Engineer: The surface to cover runs across helices and the loops beside them. It is rich in acidic residues, with histidines towards one side and an exposed tryptophan and tyrosine towards the other. It belongs to the DUF3775 domain-containing protein from Tateyamaria, and the binder is an antibody Fv. HC is its heavy chain and LC its light chain, each numbered sequentially.

Target sequence: MELEIDRGILAQVVLMGRELDRAEPELRPVIERLGRDEQAELVAIMWIGRGAFDASDWAEARATAEAEATTPCADYVLGTPHFTDHIESGLDALGISIRDDEEALLR

Starting Fv, HC then LC: VH: EVQLQESGPSLVKPSQTLSLTCSVTGDSVSSGIWSWIRKFPGNKLEYMGYISFRGGAYYHPSLKSRISITRDTSKNQHYLQLSSVTTEDTATYYCANVNGKYWGEGTLVTVSA VL: DIVLTQSPATLSVTPGDSVSLSCRASQSVSSIVHWYQQKSHESPRLLIKYASKLVSGIPSRFSGSGSGTDFTLSINSVETEDFGMYFCQQAYFEPATFGGGTKLEIK

Which parts of the Fv meet which parts of that surface?

Analyst: Everything here, structures and outcomes alike, is computed; no binder has been made or tested. In the model, HC covers target H82, H86, E88 and S89, mostly through CDR-H2. LC reaches target W47 and Y76 through CDR-L1 and CDR-L3, while K49, Y50 and K53, in and beside CDR-L2, face the acidic D57 and E60. LC E94 forms a salt bridge with target R50.

Engineer: Take HC Y50W/LC Y50P/LC E94R first. HC Y50 packs on target H86, LC Y50 packs on F53, D57 and E60 and hydrogen-bonds to D57, and LC E94 pairs with R50. What happens?

Analyst: This design is predicted to be strongly deleterious, so the parent sequence stays. The model no longer settles on one clear way of binding, so the new contacts can't be read. One likely contributor is E94R, which sets a positive charge against target R50, but the three mutations can't be separated.

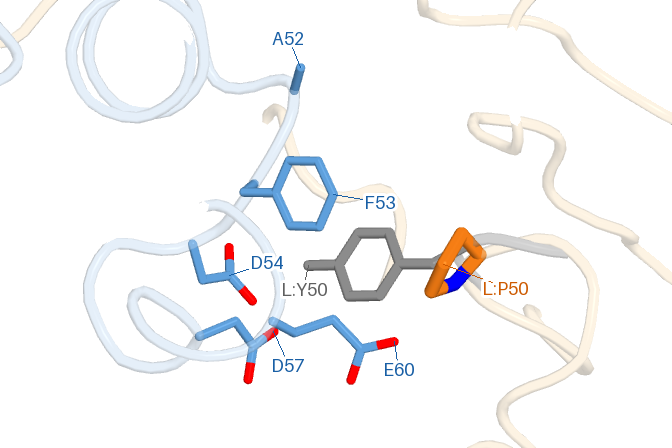
Close-up of LC Y50P laid onto the earlier design's pose, with the old side chain gray, the new one orange and target residues A52, F53, D54, D57 and E60 blue. Only one of the repeated predictions is pictured each time, with dashes for its possible hydrogen bonds; the text follows the consensus of the predictions, so the two can differ.

Engineer: Next is HC Y58D/LC K49T/LC F93L. HC Y58, in CDR-H2, packs on target H82 and H86; LC K49, a framework residue, has a salt bridge with D57; LC F93, in CDR-L3, packs on Y76.

Analyst: It underperforms in silico by a wide margin and is not carried forward. Again no dependable pose emerges. K49T removes the positive charge facing target D57, which plausibly hurts, though the blame can't be divided among the three.

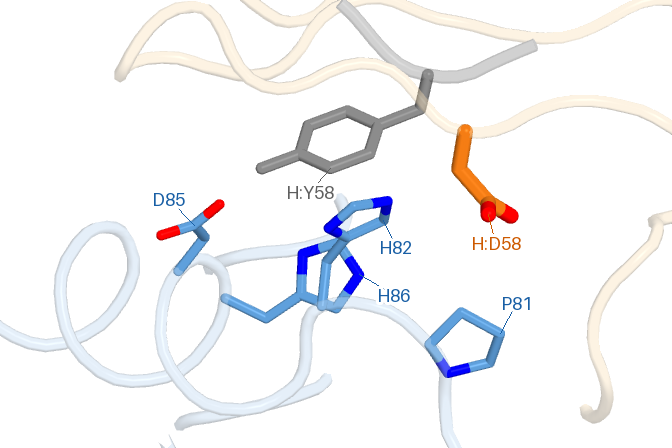
Close-up of HC Y58D with target residues P81, H82, D85 and H86.

Engineer: And LC Y50F/Y92D? The first mutation removes only a hydroxyl. The second replaces an aromatic ring that packs on target W47 and Y76.

Analyst: Predicted binding is far weaker, and the parent sequence is unchanged. The binding mode is uncertain here too. Phenylalanine cannot make the side-chain hydrogen bond that Y50 offers target D57, a reasonable suspect, but Y92D changes at the same time.

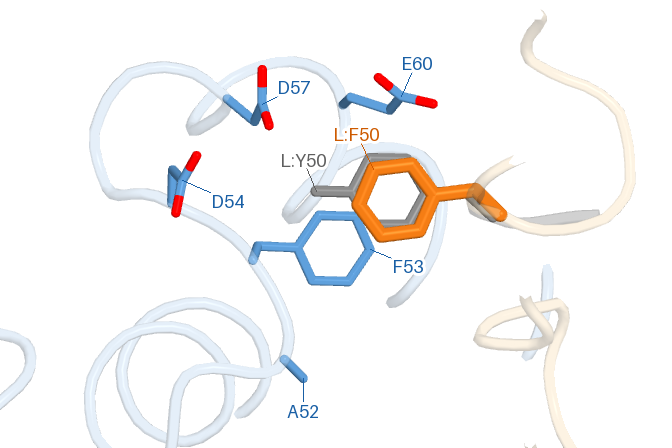
Close-up of LC Y50F with target residues A52, F53, D54, D57 and E60.

Engineer: Now HC I33V/Y50D. I33, in CDR-H1, lies close to target I48, G49, R50 and G51 with only slight contact, and Y50 packs on H86.

Analyst: This pair is predicted to be damaging, so it is dropped. V33 packs on target R50 and G51, but D50 has no lasting contact, probably because it is too small to replace the tyrosine ring. Across the interface, LC K49 loses its salt bridge with D57 and LC Y50 its hydrogen bond to D57. New contacts from LC Y50 to the A52 backbone and from LC E94 to H86 don't make up for this in the prediction.

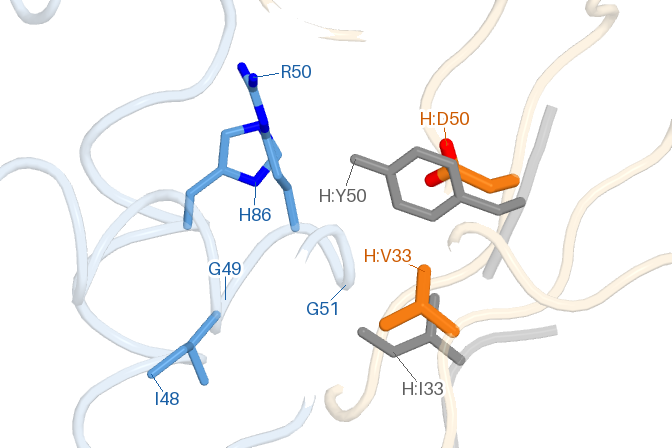
Close-up of HC I33V/Y50D with target residues I48, G49, R50, G51 and H86.

Engineer: What about HC R54K/LC Y92D? HC R54, in CDR-H2, packs on target E88 and S89 and has a salt bridge with D92.

Analyst: It is expected to reduce affinity, and the parent sequence stands. K54 keeps the salt bridge but loses the packing on E88 and S89. LC D92 keeps its backbone hydrogen bonds to target R50 and Y76 and adds a side-chain one to Y76, yet no longer packs on W47 or Y76. A small, charged side chain is probably a poor stand-in for an aromatic ring there, though R54K may contribute.

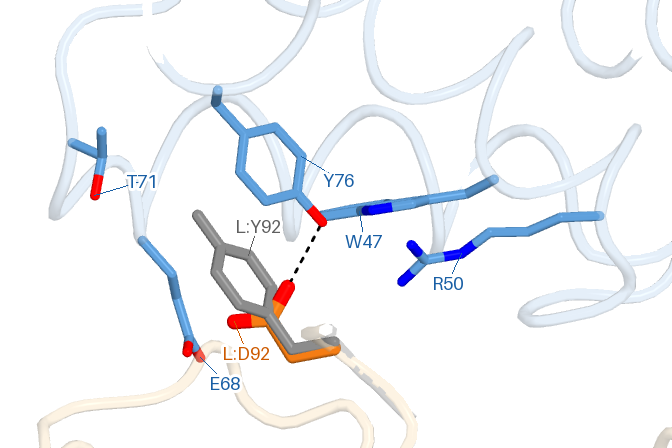
Close-up of LC Y92D with target residues W47, R50, E68, T71 and Y76.

Engineer: Then LC S30L/I32L, both in CDR-L1. S30 hydrogen-bonds to target E68, while I32 packs on W47 and F53.

Analyst: It outperforms the parent sequence in silico and becomes the new parent. L30 gives up the polar contact with E68 and packs on target W47 and A69 instead; L32 keeps the contacts of I32. The gain probably comes from extra apolar contact at position 30, even though nearby LC S28 loses its contacts with T70. The two mutations are not tested apart.

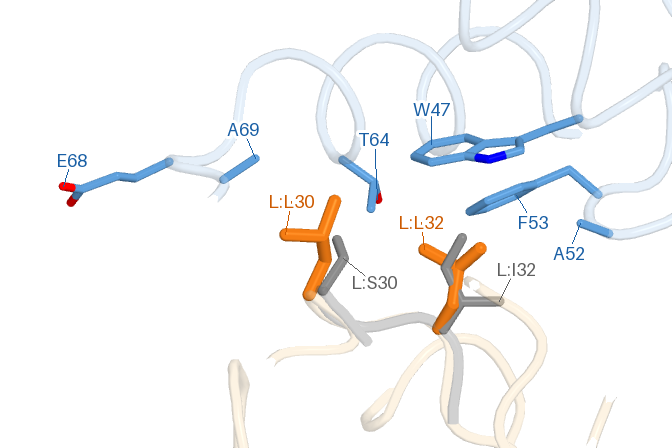
Close-up of LC I32L/S30L with target residues W47, A52, F53, T64, E68 and A69.

Engineer: With L30 in place, how does LC L30P/Y92L do?

Analyst: It is predicted to be strongly deleterious, so L30 and Y92 remain. P30 packs on target E68 and loses W47 and A69. L92 keeps the listed contacts of Y92, both the packing on W47 and Y76 and the backbone hydrogen bonds. The lost apolar contact at position 30 may matter, but it hardly accounts for so large a drop.

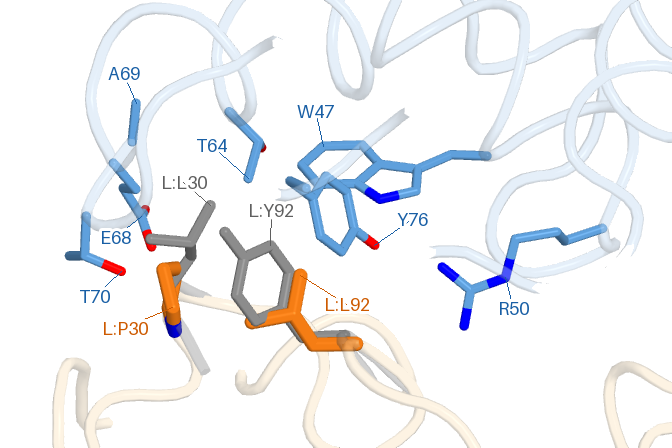
Close-up of LC Y92L/L30P with target residues W47, R50, T64, E68, A69, T70 and Y76.

Engineer: And HC A57T/LC L30A? HC A57, in CDR-H2, only grazes target H82.

Analyst: Predicted binding is weaker, and the parent sequence is kept. T57 makes the same slight contact as alanine. LC A30 shifts to target E68 and loses W47 and A69, so its shorter side chain is the likelier cause, though not a proven one.

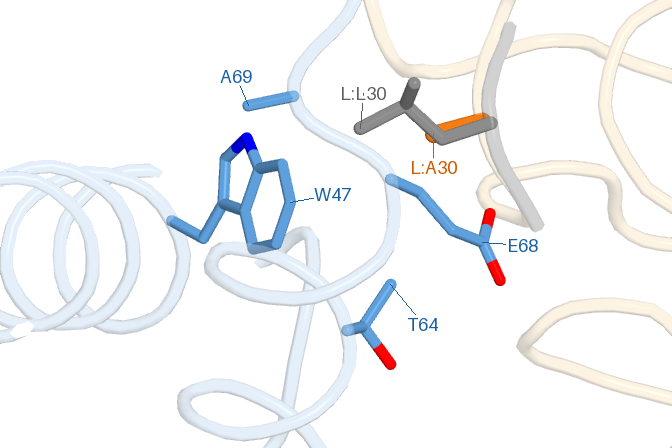
Close-up of LC L30A with target residues W47, T64, E68 and A69.

Engineer: Consider HC V98W/LC F93L. V98, in CDR-H3, packs on target G51, and F93 packs on Y76.

Analyst: The design is predicted to be neutral, so the parent sequence doesn't change. W98 spreads over target R50, G51 and A52, and L93 still packs on Y76. HC Y50 and S52 gain contacts with P81, H82 and D85, while HC R54 loses E88 and D92. Those gains and losses may roughly cancel.

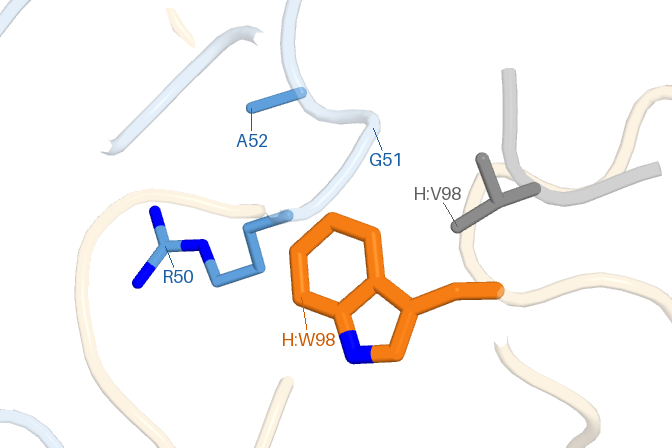
Close-up of HC V98W with target residues R50, G51 and A52.

Engineer: Does HC F53W/LC K49R add anything? F53, in CDR-H2, packs on target S89; K49 now has salt bridges with both D54 and D57.

Analyst: It is predicted to be deleterious and goes no further. W53 actually gains, packing on target E88 and S89 and hydrogen-bonding to the D85 backbone. LC R49 keeps its salt bridge with D54 and reaches the G51 backbone, but loses D57. HC R54 swaps E88 and D92 for D85, and HC N99 loses its hydrogen bond to D54. The contacts give no clear reason for the result.

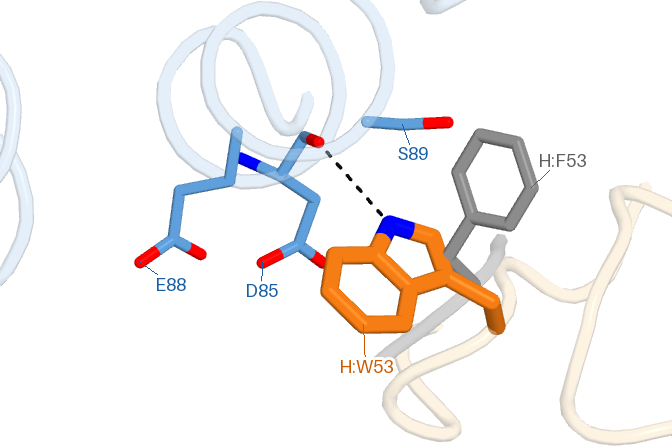
Close-up of HC F53W, with the old binder laid onto the new pose, and target residues D85, E88 and S89.

Engineer: Go the other way at that position, with HC F53A/N99T. N99, in CDR-H3, hydrogen-bonds to target D54.

Analyst: This pair is predicted to be tolerated, with no clear gain, so the parent sequence stays as it is. A53 loses lasting contact with the target, while T99 trades the bond to D54 for packing on G51. Together the changes cost little in the prediction, which suggests that neither original contact is critical in this setting.

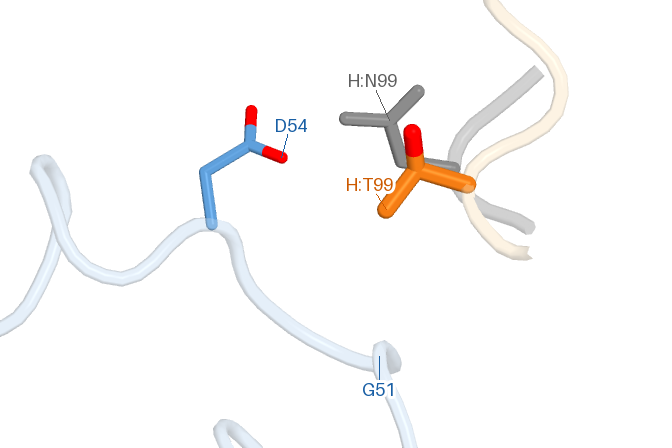
Close-up of HC N99T with target residues G51 and D54.

Engineer: Now HC I33Y/V98E. I33 packs on target R50 and V98 on G51.

Analyst: It is predicted to be advantageous and becomes the parent sequence. Y33 packs on target H86 and hydrogen-bonds to its side chain and backbone; E98 packs on R50. HC Y50, S52 and F53 also gain contacts with H82 or D85, at the cost of R54's contacts with E88 and D92 and N99's bond to D54. Tyrosine's ring and hydroxyl plausibly suit H86, and glutamate's charge is opposite to that of R50, but the shares are unknown.

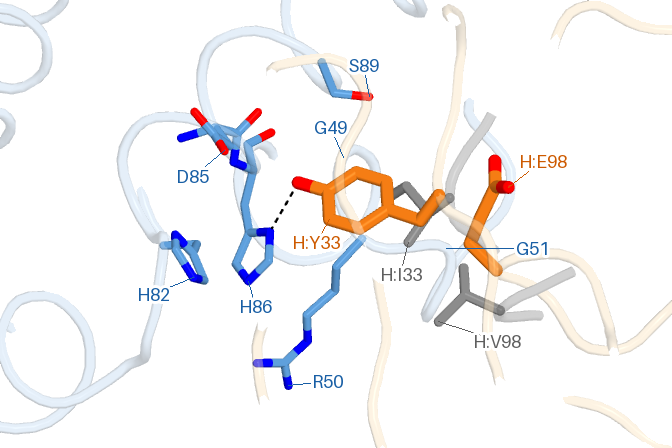
Close-up of HC I33Y/V98E, with the old binder laid onto the new pose, and target residues G49, R50, G51, H82, D85, H86 and S89.

Engineer: Building on that, what of HC S52T/G56N/N99T? S52 already packs on and hydrogen-bonds to target D85, G56 barely meets H82, and N99 packs on G51.

Analyst: Predicted binding is stronger, and all three mutations are carried forward. T52 keeps its contacts with D85 and adds packing on H82. N56 packs on H82 and hydrogen-bonds to D85, a polar contact that glycine has no side chain to make. T99 still packs on G51, and HC R54 gains a salt bridge with D85. The improvement belongs to the set.

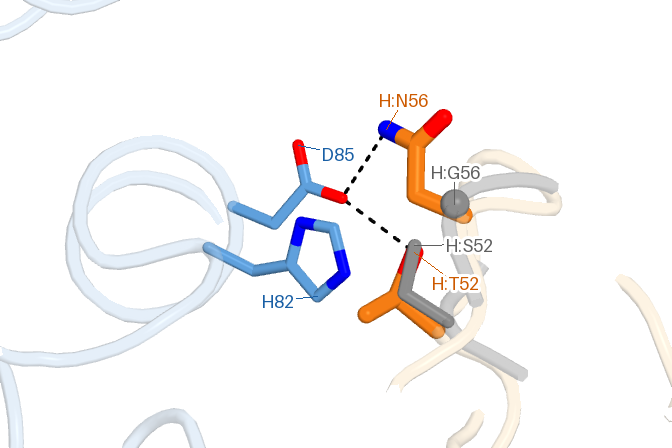
Close-up of HC S52T/G56N with target residues H82 and D85.

Engineer: Can HC Y58L/LC Y92W improve it? Y58 now packs on target P81.

Analyst: No, the design is expected to reduce affinity, and both tyrosines stay. L58 still packs on P81, and W92 keeps the contacts of Y92 while adding T71. Elsewhere, HC E98 loses R50 and G51, and LC S31 loses its backbone hydrogen bond to E68. Those losses may explain the drop, but not which mutation causes it.

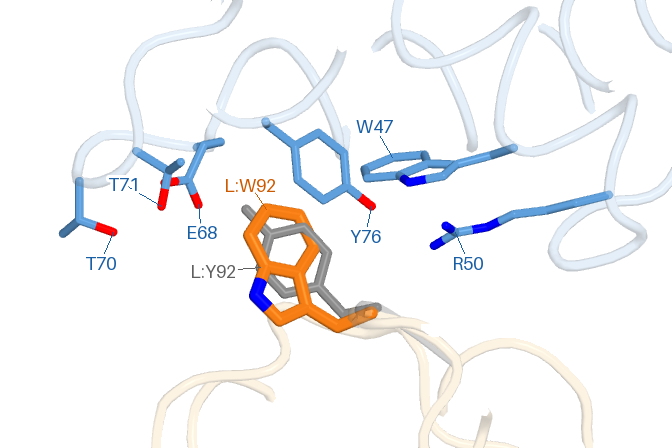
Close-up of LC Y92W with target residues W47, R50, E68, T70, T71 and Y76.

Engineer: How about HC T52Y/LC H34Y? LC H34, in CDR-L1, has only slight contact with target A52.

Analyst: It underperforms the parent sequence in silico and is set aside. Y52 packs on and hydrogen-bonds to both H82 and D85, and LC Y34 reaches the A52 backbone. But HC Y33 loses its hydrogen bonds to the backbone of D85 and H86, and HC Y50 its packing on H82. The bulk of Y52 may disturb these neighbours.

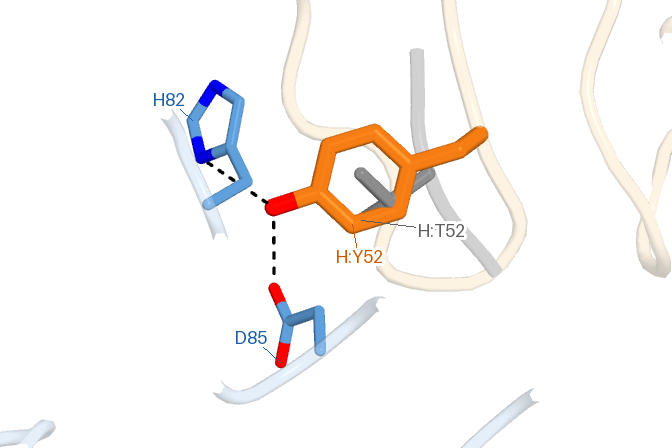
Close-up of HC T52Y with target residues H82 and D85.

Engineer: And LC L30H/K49L/Y50G?

Analyst: This design is predicted to be damaging, so the parent sequence holds. H30 reaches the E68 backbone but loses W47; L49 loses the salt bridge with D54; G50 loses every lasting contact, including those with F53, D54 and D57. Removing a charge and an aromatic side chain beside acidic residues is a plausible cause, with no way to rank the three.

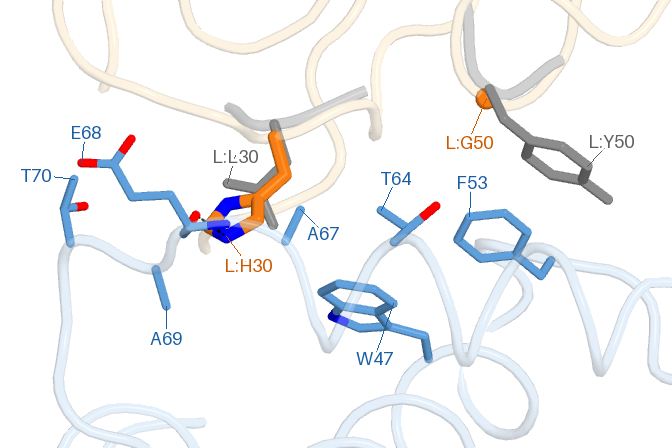
Close-up of LC L30H/Y50G with target residues W47, F53, T64, A67, E68, A69 and T70.

Engineer: Which sequence comes out best overall?

Analyst: The one carrying HC I33Y/S52T/G56N/V98E/N99T and LC S30L/I32L. Its predicted binding is far stronger than that of the starting Fv.

Best design, HC then LC: VH: EVQLQESGPSLVKPSQTLSLTCSVTGDSVSSGYWSWIRKFPGNKLEYMGYITFRGNAYYHPSLKSRISITRDTSKNQHYLQLSSVTTEDTATYYCANETGKYWGEGTLVTVSA VL: DIVLTQSPATLSVTPGDSVSLSCRASQSVLSLVHWYQQKSHESPRLLIKYASKLVSGIPSRFSGSGSGTDFTLSINSVETEDFGMYFCQQAYFEPATFGGGTKLEIK

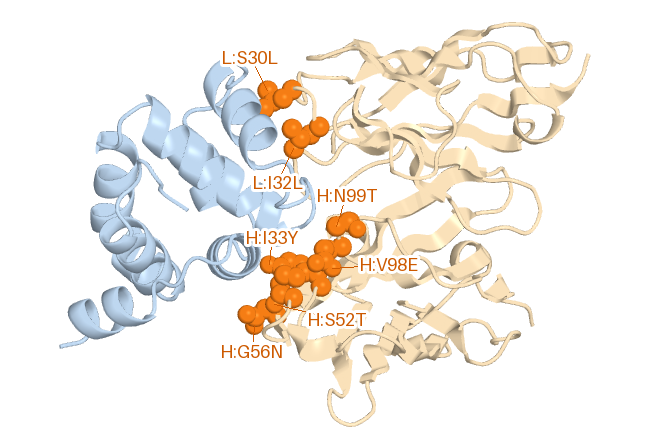
The whole final complex, with the target pale blue, the binder pale orange and the side chains that differ from the start shown as orange spheres.

Engineer: What does this target want from a binder?

Analyst: On the HC side, the predictions favor a cluster around target H82, D85 and H86: tyrosines at 33 and 50, and compact polar residues, T52 and N56, in CDR-H2. Bulk at 52 looks unhelpful, and so does aspartate at 50 or 58, though always alongside other mutations. Position 53 seems more forgiving: alanine is tolerated in its pair, while tryptophan sits in a weaker one. E98 suits the neighbourhood of target R50, but tryptophan there is neutral in its pair, so the demand is not strict.

On the LC side, leucine at 30 is favored over serine, proline, alanine and histidine, and it alone packs on target W47 in these models. Y92 is best left alone, since aspartate, leucine and tryptophan all appear in weaker designs. Near target D54 and D57, the predictions favor lysine at 49 and tyrosine at 50; every design that changes either one does worse. Opposite R50, an acidic residue at 94 makes sense and a positive one looks risky. Most of these mutations are tested in combination, so each lesson is a lead rather than a rule.